User: The target is a bacterial fluoroacetyl-CoA thioesterase, and the binder is a 63-residue minibinder.

Target sequence: MLEKGLTCQSRTVVAADNTAAEMGSGDLPVFATPAMVALMENAAMRAVAAALPAGSTTVGAEMNVTHIKPSGAGAEITATAVLAEVEGRKLTFNVGARDAEGMIGEGVHIRYIVDREKFMSKVK

Starting binder: QNEPNYPGPGAPRAEQIRILRRIMDEHHATPEIVAELLRRAEEGQSFNDLWDWMMEALGIPSF

This is the structural model for those sequences.
């Protein structure tokens, strides 16, 4: 059932391939902001996936977050997404990310329910 | 197939319009866009057809 409160967590470990230096989003070997965003998006996508009609998925449209604390190599990062509002095909999520010491980022993420084939027909 | 588990397609027309108008308000739709949506609704377009038109008219990106 697609209703407020649906939630999921996604996890990663800070390693070379998701640091700002390696991804090109900065020059320090800390967890990259775009990596945190991708993890938050993954959690949001998974939070609602089982509740969607057959042939439907969600696509991301907005990510409005802050990244307030750096995390070094080896840190375990957990992103949590919670479905906060459903307005027809518009889904609003509260997203957050934490490491072992506490919150490292939070914000709001917007996804839209789309028909897979119809959406892809407009891309190519 | 035609019974989605999200609000809108199975709702009474008045509720469908409330949903669509809320989205338009949130995205600062012009009076012209609102009038066109209502015209399309009077023509009997389905909720999903109205939604698709609205998203295009508002320029709402998705990826």
């Amino acid at each position: 059932m697609l209703e407020k409160g649906l939630t999921c967590q996604s996890r990663t470990v800070v390693a070379a391939d998701n640091t700002a230096a390696e991804m090109g989003s900065g020059d320090l070997p800390v967890f990259a902001t775009p990596a945190m965003v991708a993890l938050m998006e993954n959690a949001a996508m998974r939070a609602v996936a089982a509740a969607l009609p057959a042939g439907s998925t969600t696509v991301g449209a907005e990510m409005n977050v802050t990244h307030i604390k750096p995390s070094g190599a080896g840190a375990e990062i957990t992103a949590t997404a919670v479905l906060a509002e459903v307005e027809g095909r518009k889904l609003t999520f509260n997203v957050g990310a934490r490491d072992a010491e506490g919150m490292i980022g939070e914000g709001v993420h917007i996804r839209y329910i789309v028909d897979r084939e119809k959406f892809m027909s407009k891309v190519k | 197939q035609n019974e989605p588990n999200y609000p809108g397609p199975g709702a009474p027309r008045a509720e469908q319009i409330r949903i669509l108008r809320r989205i338009m308000d949130e995205h600062h739709a012009t009076p012209e866009i609102v009038a066109e949506l209502l015209r399309r609704a009077e023509e009997g377009q389905s909720f999903n057809d109205l939604w698709d038109w609205m998203m295009e008219a508002l320029g709402i990106p998705s990826f």

What is the site like?

Reply: It spans the target's strands around Tyr112, a charged turn from Glu87 to Lys90, and a helix carrying Lys118. The structures and all effects on binding discussed here are computed predictions, not measurements.

User: What does D52Y, in the binder's third helix, do?

Reply: It ranks about the same, so the starting design stays. Asp52 forms salt bridges with the target's Arg89 and Lys118, which neutral tyrosine cannot do. The variant's placement is uncertain, leaving the unchanged ranking unexplained.

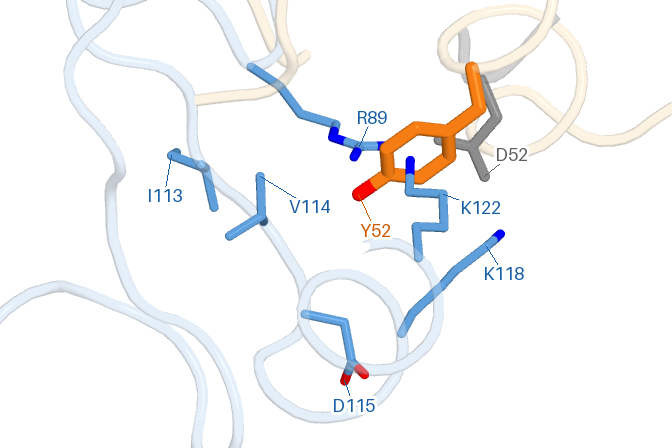
D52Y overlaid on the earlier pose near target Arg89 and Lys118, with the old side chain gray, the new orange and target residues blue. Only one of the repeated predictions is pictured each time, with dashes for its possible hydrogen bonds; only those that persist from model to model count as bonds in the text.

User: And Y6W, I23Q and F47L together?

Reply: That variant ranks worse. Tyr6, in the opening loop, rests against target Pro53, Arg89 and Ile113. Ile23, in the first helix, meets target Glu87 and Lys90, while Phe47, in the third, grazes target Gly88. No reliable arrangement emerges, and no single swap can be blamed.

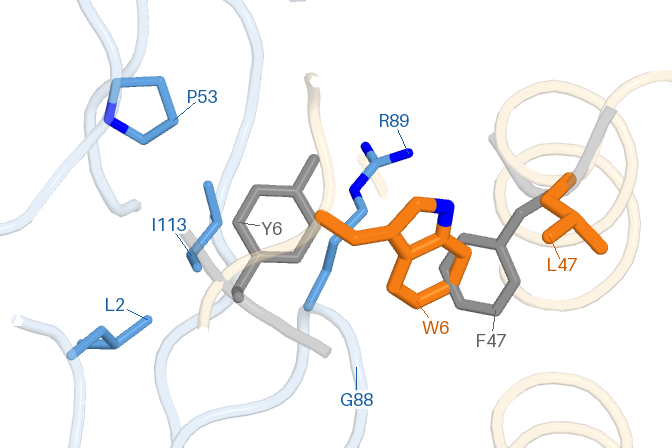
Y6W and F47L overlaid on the earlier pose near target Pro53, Gly88, Arg89 and Ile113.

User: How about P4I, I19A and D52T?

Reply: They also rank worse. The binder's Pro4 and Ile19 only brush the target, at Pro53 and at Glu87 and Gly88 respectively. Threonine removes Asp52's charge, but with several swaps and an uncertain placement, the cause stays open.

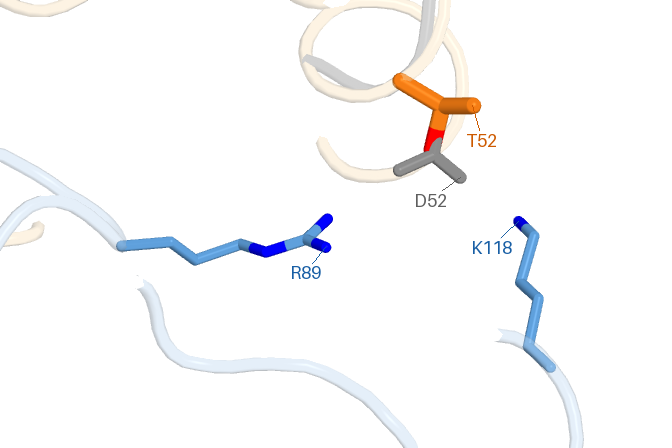
D52T overlaid on the earlier pose near target Arg89 and Lys118.

User: What about D52W alone?

Reply: The ranking gets worse, and the binder has no dependable placement. Tryptophan cannot make aspartate's salt bridges. Since tyrosine also lacks the charge yet holds its rank, the larger ring may be part of the problem.

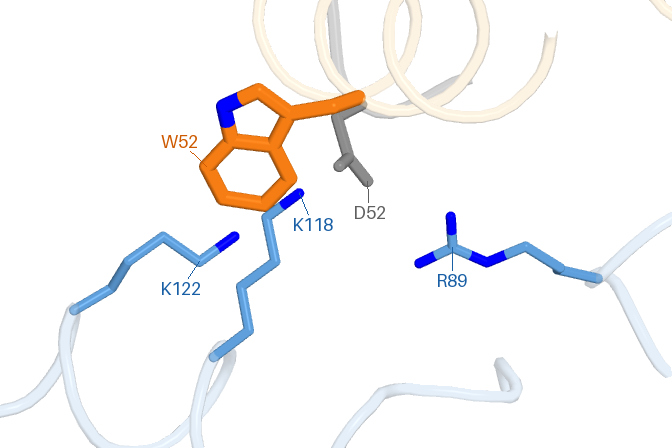
D52W overlaid on the earlier pose near target Arg89, Lys118 and Lys122.

User: What happens with P61L, in the binder's tail?

Reply: It ranks better and becomes the best design so far. Pro61 has no lasting contact, whereas leucine settles against target Val59 and Tyr112, plausibly burying hydrophobic surface. The binder's Phe63 also leaves target Ala61 and gains Val123.

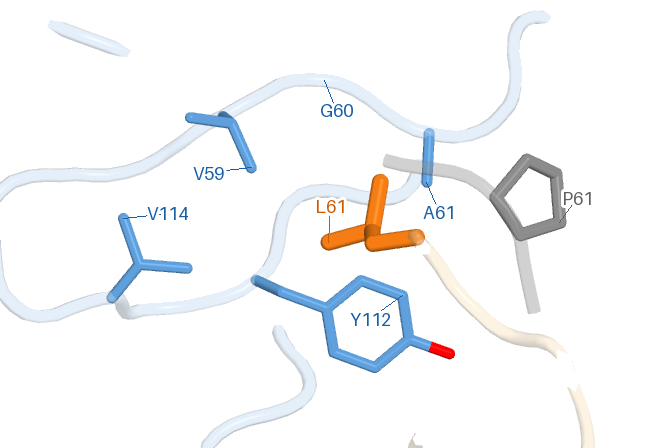
P61L beside target Val59, Tyr112 and Val114.

User: And adding the loop swaps P9S and S46T?

Reply: The pair ranks far better, and both carry forward. Neither position holds a contact before or after. Elsewhere, the binder's Pro7, Ile19 and Phe47 gain packing against target Ile113, Glu87 and Gly88 respectively, while its His27 loses a hydrogen bond to target Lys90. The loops may seat the binder differently, but neither swap is isolated.

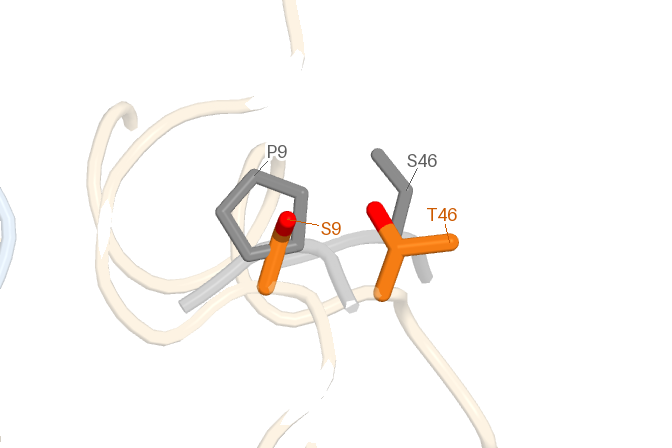
P9S and S46T, with no target residue close enough to draw.

User: What does I23K do?

Reply: It ranks far worse than the best design so far. Ile23 lies against target Lys90, whose long hydrocarbon stem suits a nonpolar neighbor. The new lysine probably spoils that fit and brings like charges together, though its position cannot be trusted.

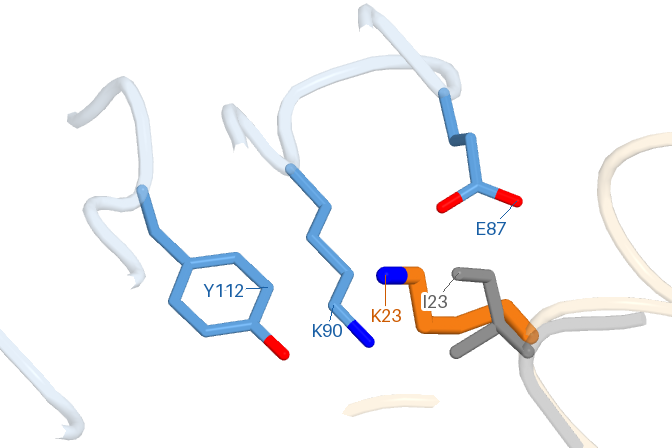
I23K overlaid on the earlier pose near target Glu87, Lys90 and Tyr112.

User: And D25A, in the same helix?

Reply: The ranking is essentially unchanged, and the swap is not kept. Neither aspartate nor alanine engages the target here, which fits a position outside the interface.

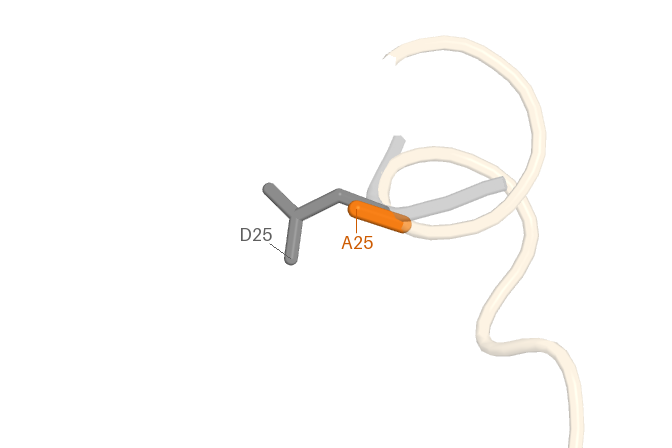
D25A, with no target residue close enough to draw.

User: How do I19N, E26I and W51P fare?

Reply: Together they rank far worse, with no credible placement. Ile19 leans on target Glu87, and Glu26, though near that same acid, pairs with target Lys90. Trp51 covers the target's turn from Glu87 to Lys90, plus Tyr112. Proline removes that broad ring and may distort the third helix, but the other swaps could contribute.

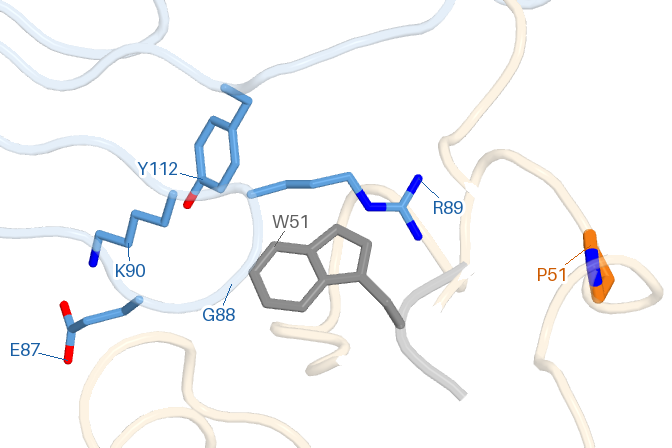
W51P overlaid on the earlier pose near target Glu87, Gly88, Arg89, Lys90 and Tyr112.

User: What about H27L with D52W?

Reply: This ranks far worse, and its placement is unresolved. His27, in the first helix, only skims target Tyr112, while Asp52 supplies salt bridges. D52W already ranks worse alone on the starting design, making it a plausible contributor.

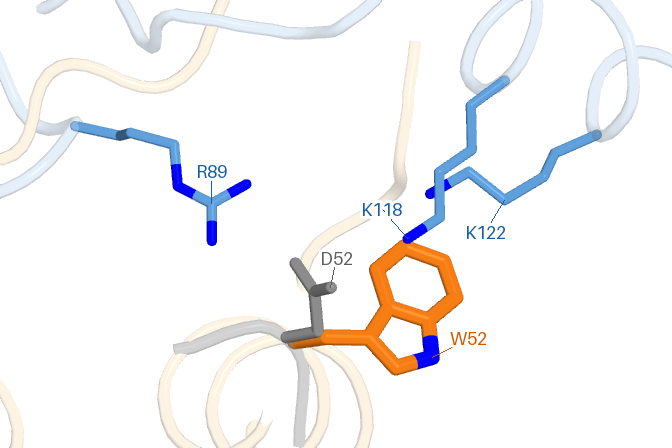
D52W overlaid on the earlier pose near target Arg89, Lys118 and Lys122.

User: And G10D, A11L and R22K?

Reply: These rank better and all join the best design so far. Loop positions 10 and 11 make no sustained contact either way. In the first helix, Lys22 keeps Arg22's salt bridge to target Glu87 without its packing, and the binder's Pro7 leaves target Gly88. These contacts don't explain the gain.

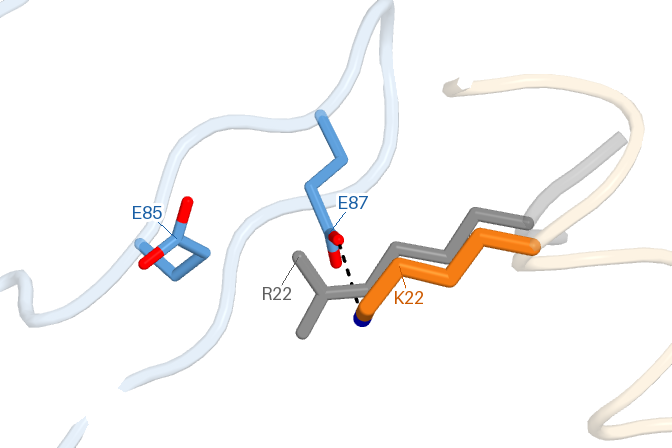
R22K beside target Glu85 and Glu87.

User: What comes of I19P with D52E?

Reply: The variant ranks far worse. Yet Pro19 still meets target Glu87, and Glu52 keeps the salt bridges to target Arg89 and Lys118, adding packing against the latter. The binder's Tyr6 even gains a hydrogen bond to target Asp115's backbone. Proline may strain the first helix, or glutamate may be too long, but the contacts reveal no cause.

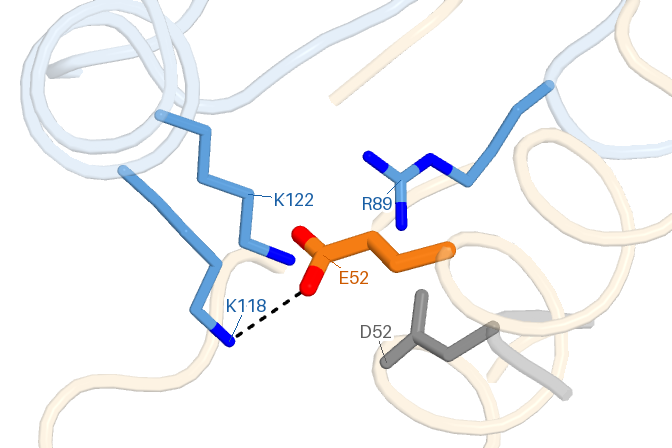
D52E beside target Arg89, Lys118 and Lys122.

User: And H27L with F47W?

Reply: A worse ranking results. Leu27 gives up histidine's light touch on target Tyr112, and Trp47 sits against target Gly88 as phenylalanine does. The binder's Phe63 loses target Val123. The bigger ring gains no new partner, though either swap could be responsible.

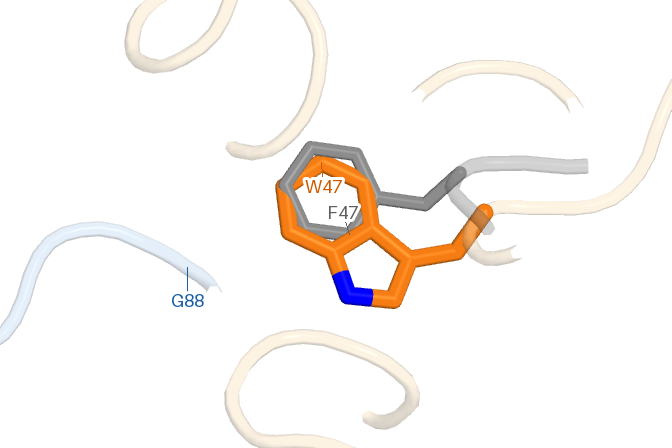
F47W beside target Gly88.

User: What does F47Y do alone?

Reply: It ranks far worse. Tyr47 only grazes target Gly88, and the binder's Trp51 loses target Glu87 and Lys90, despite new contacts from its Pro7 and Leu61. Glycine has no side chain, so a ring can lie close against its backbone. The added hydroxyl may upset that snug fit and shift Trp51.

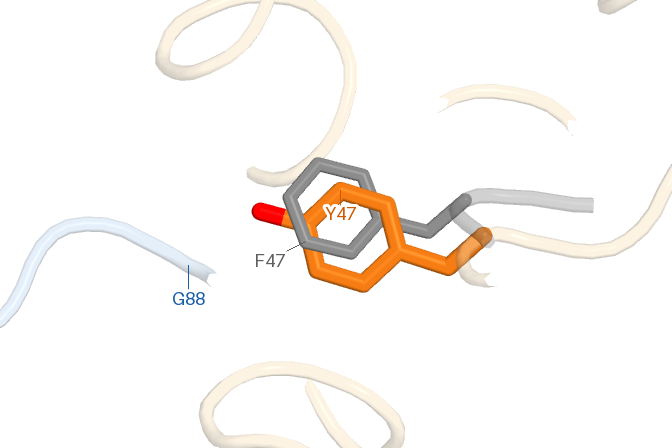
F47Y beside target Gly88.

User: How about N5L, I23D and L61W?

Reply: They rank far worse. Binder position 5 just brushes target Pro53 either way. Asp23 gains a salt bridge to target Lys90 and a hydrogen bond to Tyr112, while Trp61 abandons target Val59 and Tyr112 for Phe119 and Lys122. The binder's Trp51 also loses target Glu87. The new polar contacts may not repay the lost packing.

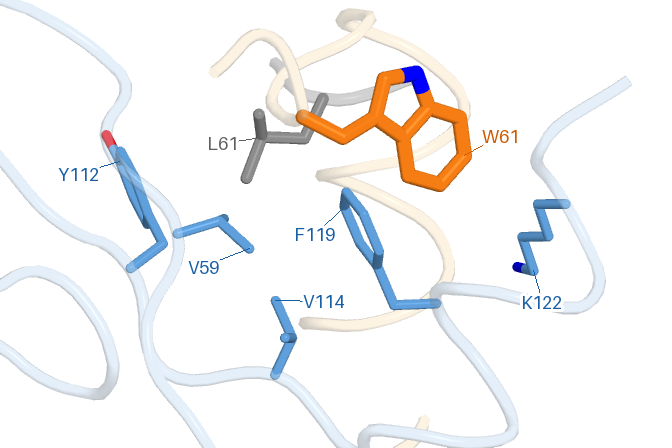
L61W beside target Val59, Tyr112, Phe119 and Lys122.

User: And L61W without the other swaps?

Reply: On its own it ranks worse. Here tryptophan keeps target Val59 and Tyr112 and reaches Phe119. However, the binder's Ile60 loses target Tyr112, and its Phe63 loses target Phe119 and Val123. The large ring seems to displace its neighbors in the tail.

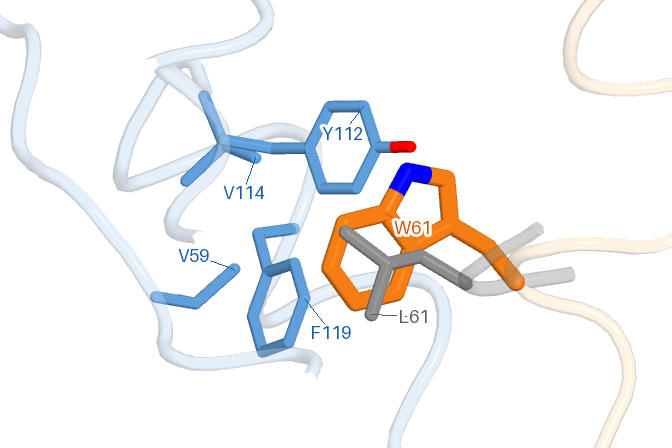
L61W beside target Val59, Tyr112, Val114 and Phe119.

User: What about P7E, M55Y and F63V?

Reply: That combination ranks far worse. Glu7 keeps target Leu2 and Val86 but loses Ile113. In the third helix, Met55 touches target Tyr112, and tyrosine adds Arg89, Val114 and a hydrogen bond to Ile113's backbone. Val63 retains only faint contact with target Lys122 and Val123, where phenylalanine lies against both and Phe119. Lost hydrophobic coverage may outweigh the gains, which include a salt bridge from binder Glu56 to target Lys122.

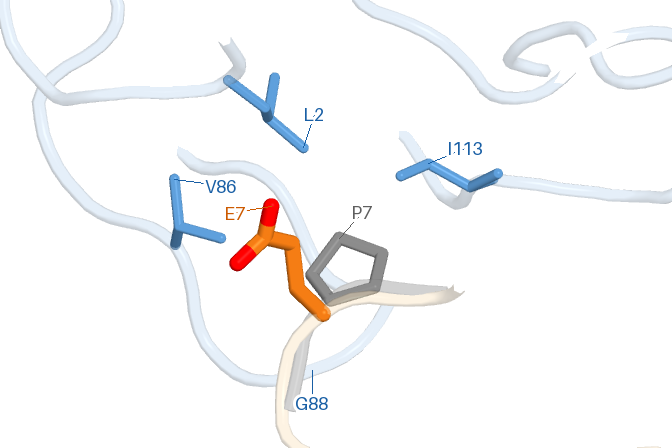
P7E beside target Leu2, Val86, Gly88 and Ile113.

User: Which design is best overall?

Reply: The one carrying P9S, G10D, A11L, R22K, S46T and P61L. It ranks far better than the start, and its interface is predicted with confidence.

Final binder: QNEPNYPGSDLPRAEQIRILRKIMDEHHATPEIVAELLRRAEEGQTFNDLWDWMMEALGILSF

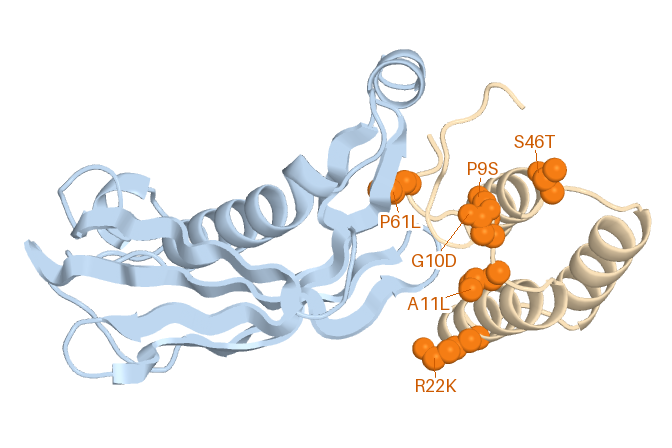
The final complex, with the target pale blue, the binder pale orange and side chains that differ from the start as orange spheres.

User: What does this target want from a binder?

Reply: The predictions favor close nonpolar packing flanked by complementary charges. At the target's turn, that means binder Trp51 spanning Glu87 to Lys90, Phe47 against Gly88, and hydrophobic side chains at positions 19 and 23. Binder Met55, Ile60 and a medium-sized Leu61 gather around target Tyr112. Aromatic Phe63 covers the target's helix at Phe119 and Val123, while binder Tyr6 and Pro7 cover target Ile113.

Among charges, the favored design places Lys22 by target Glu87, Glu26 by target Lys90, and Asp52 by target Arg89 and Lys118, although tyrosine at 52 ranks similarly in the starting design. Loop positions without direct contacts also appear to matter.

Single swaps argue against lysine at 23, tyrosine at 47 and tryptophan at 52 or 61. Prolines at helical positions 19 and 51 look unfavorable too, though they appear only alongside other swaps. Extra contacts alone do not ensure stronger predicted binding, especially when neighboring side chains lose theirs.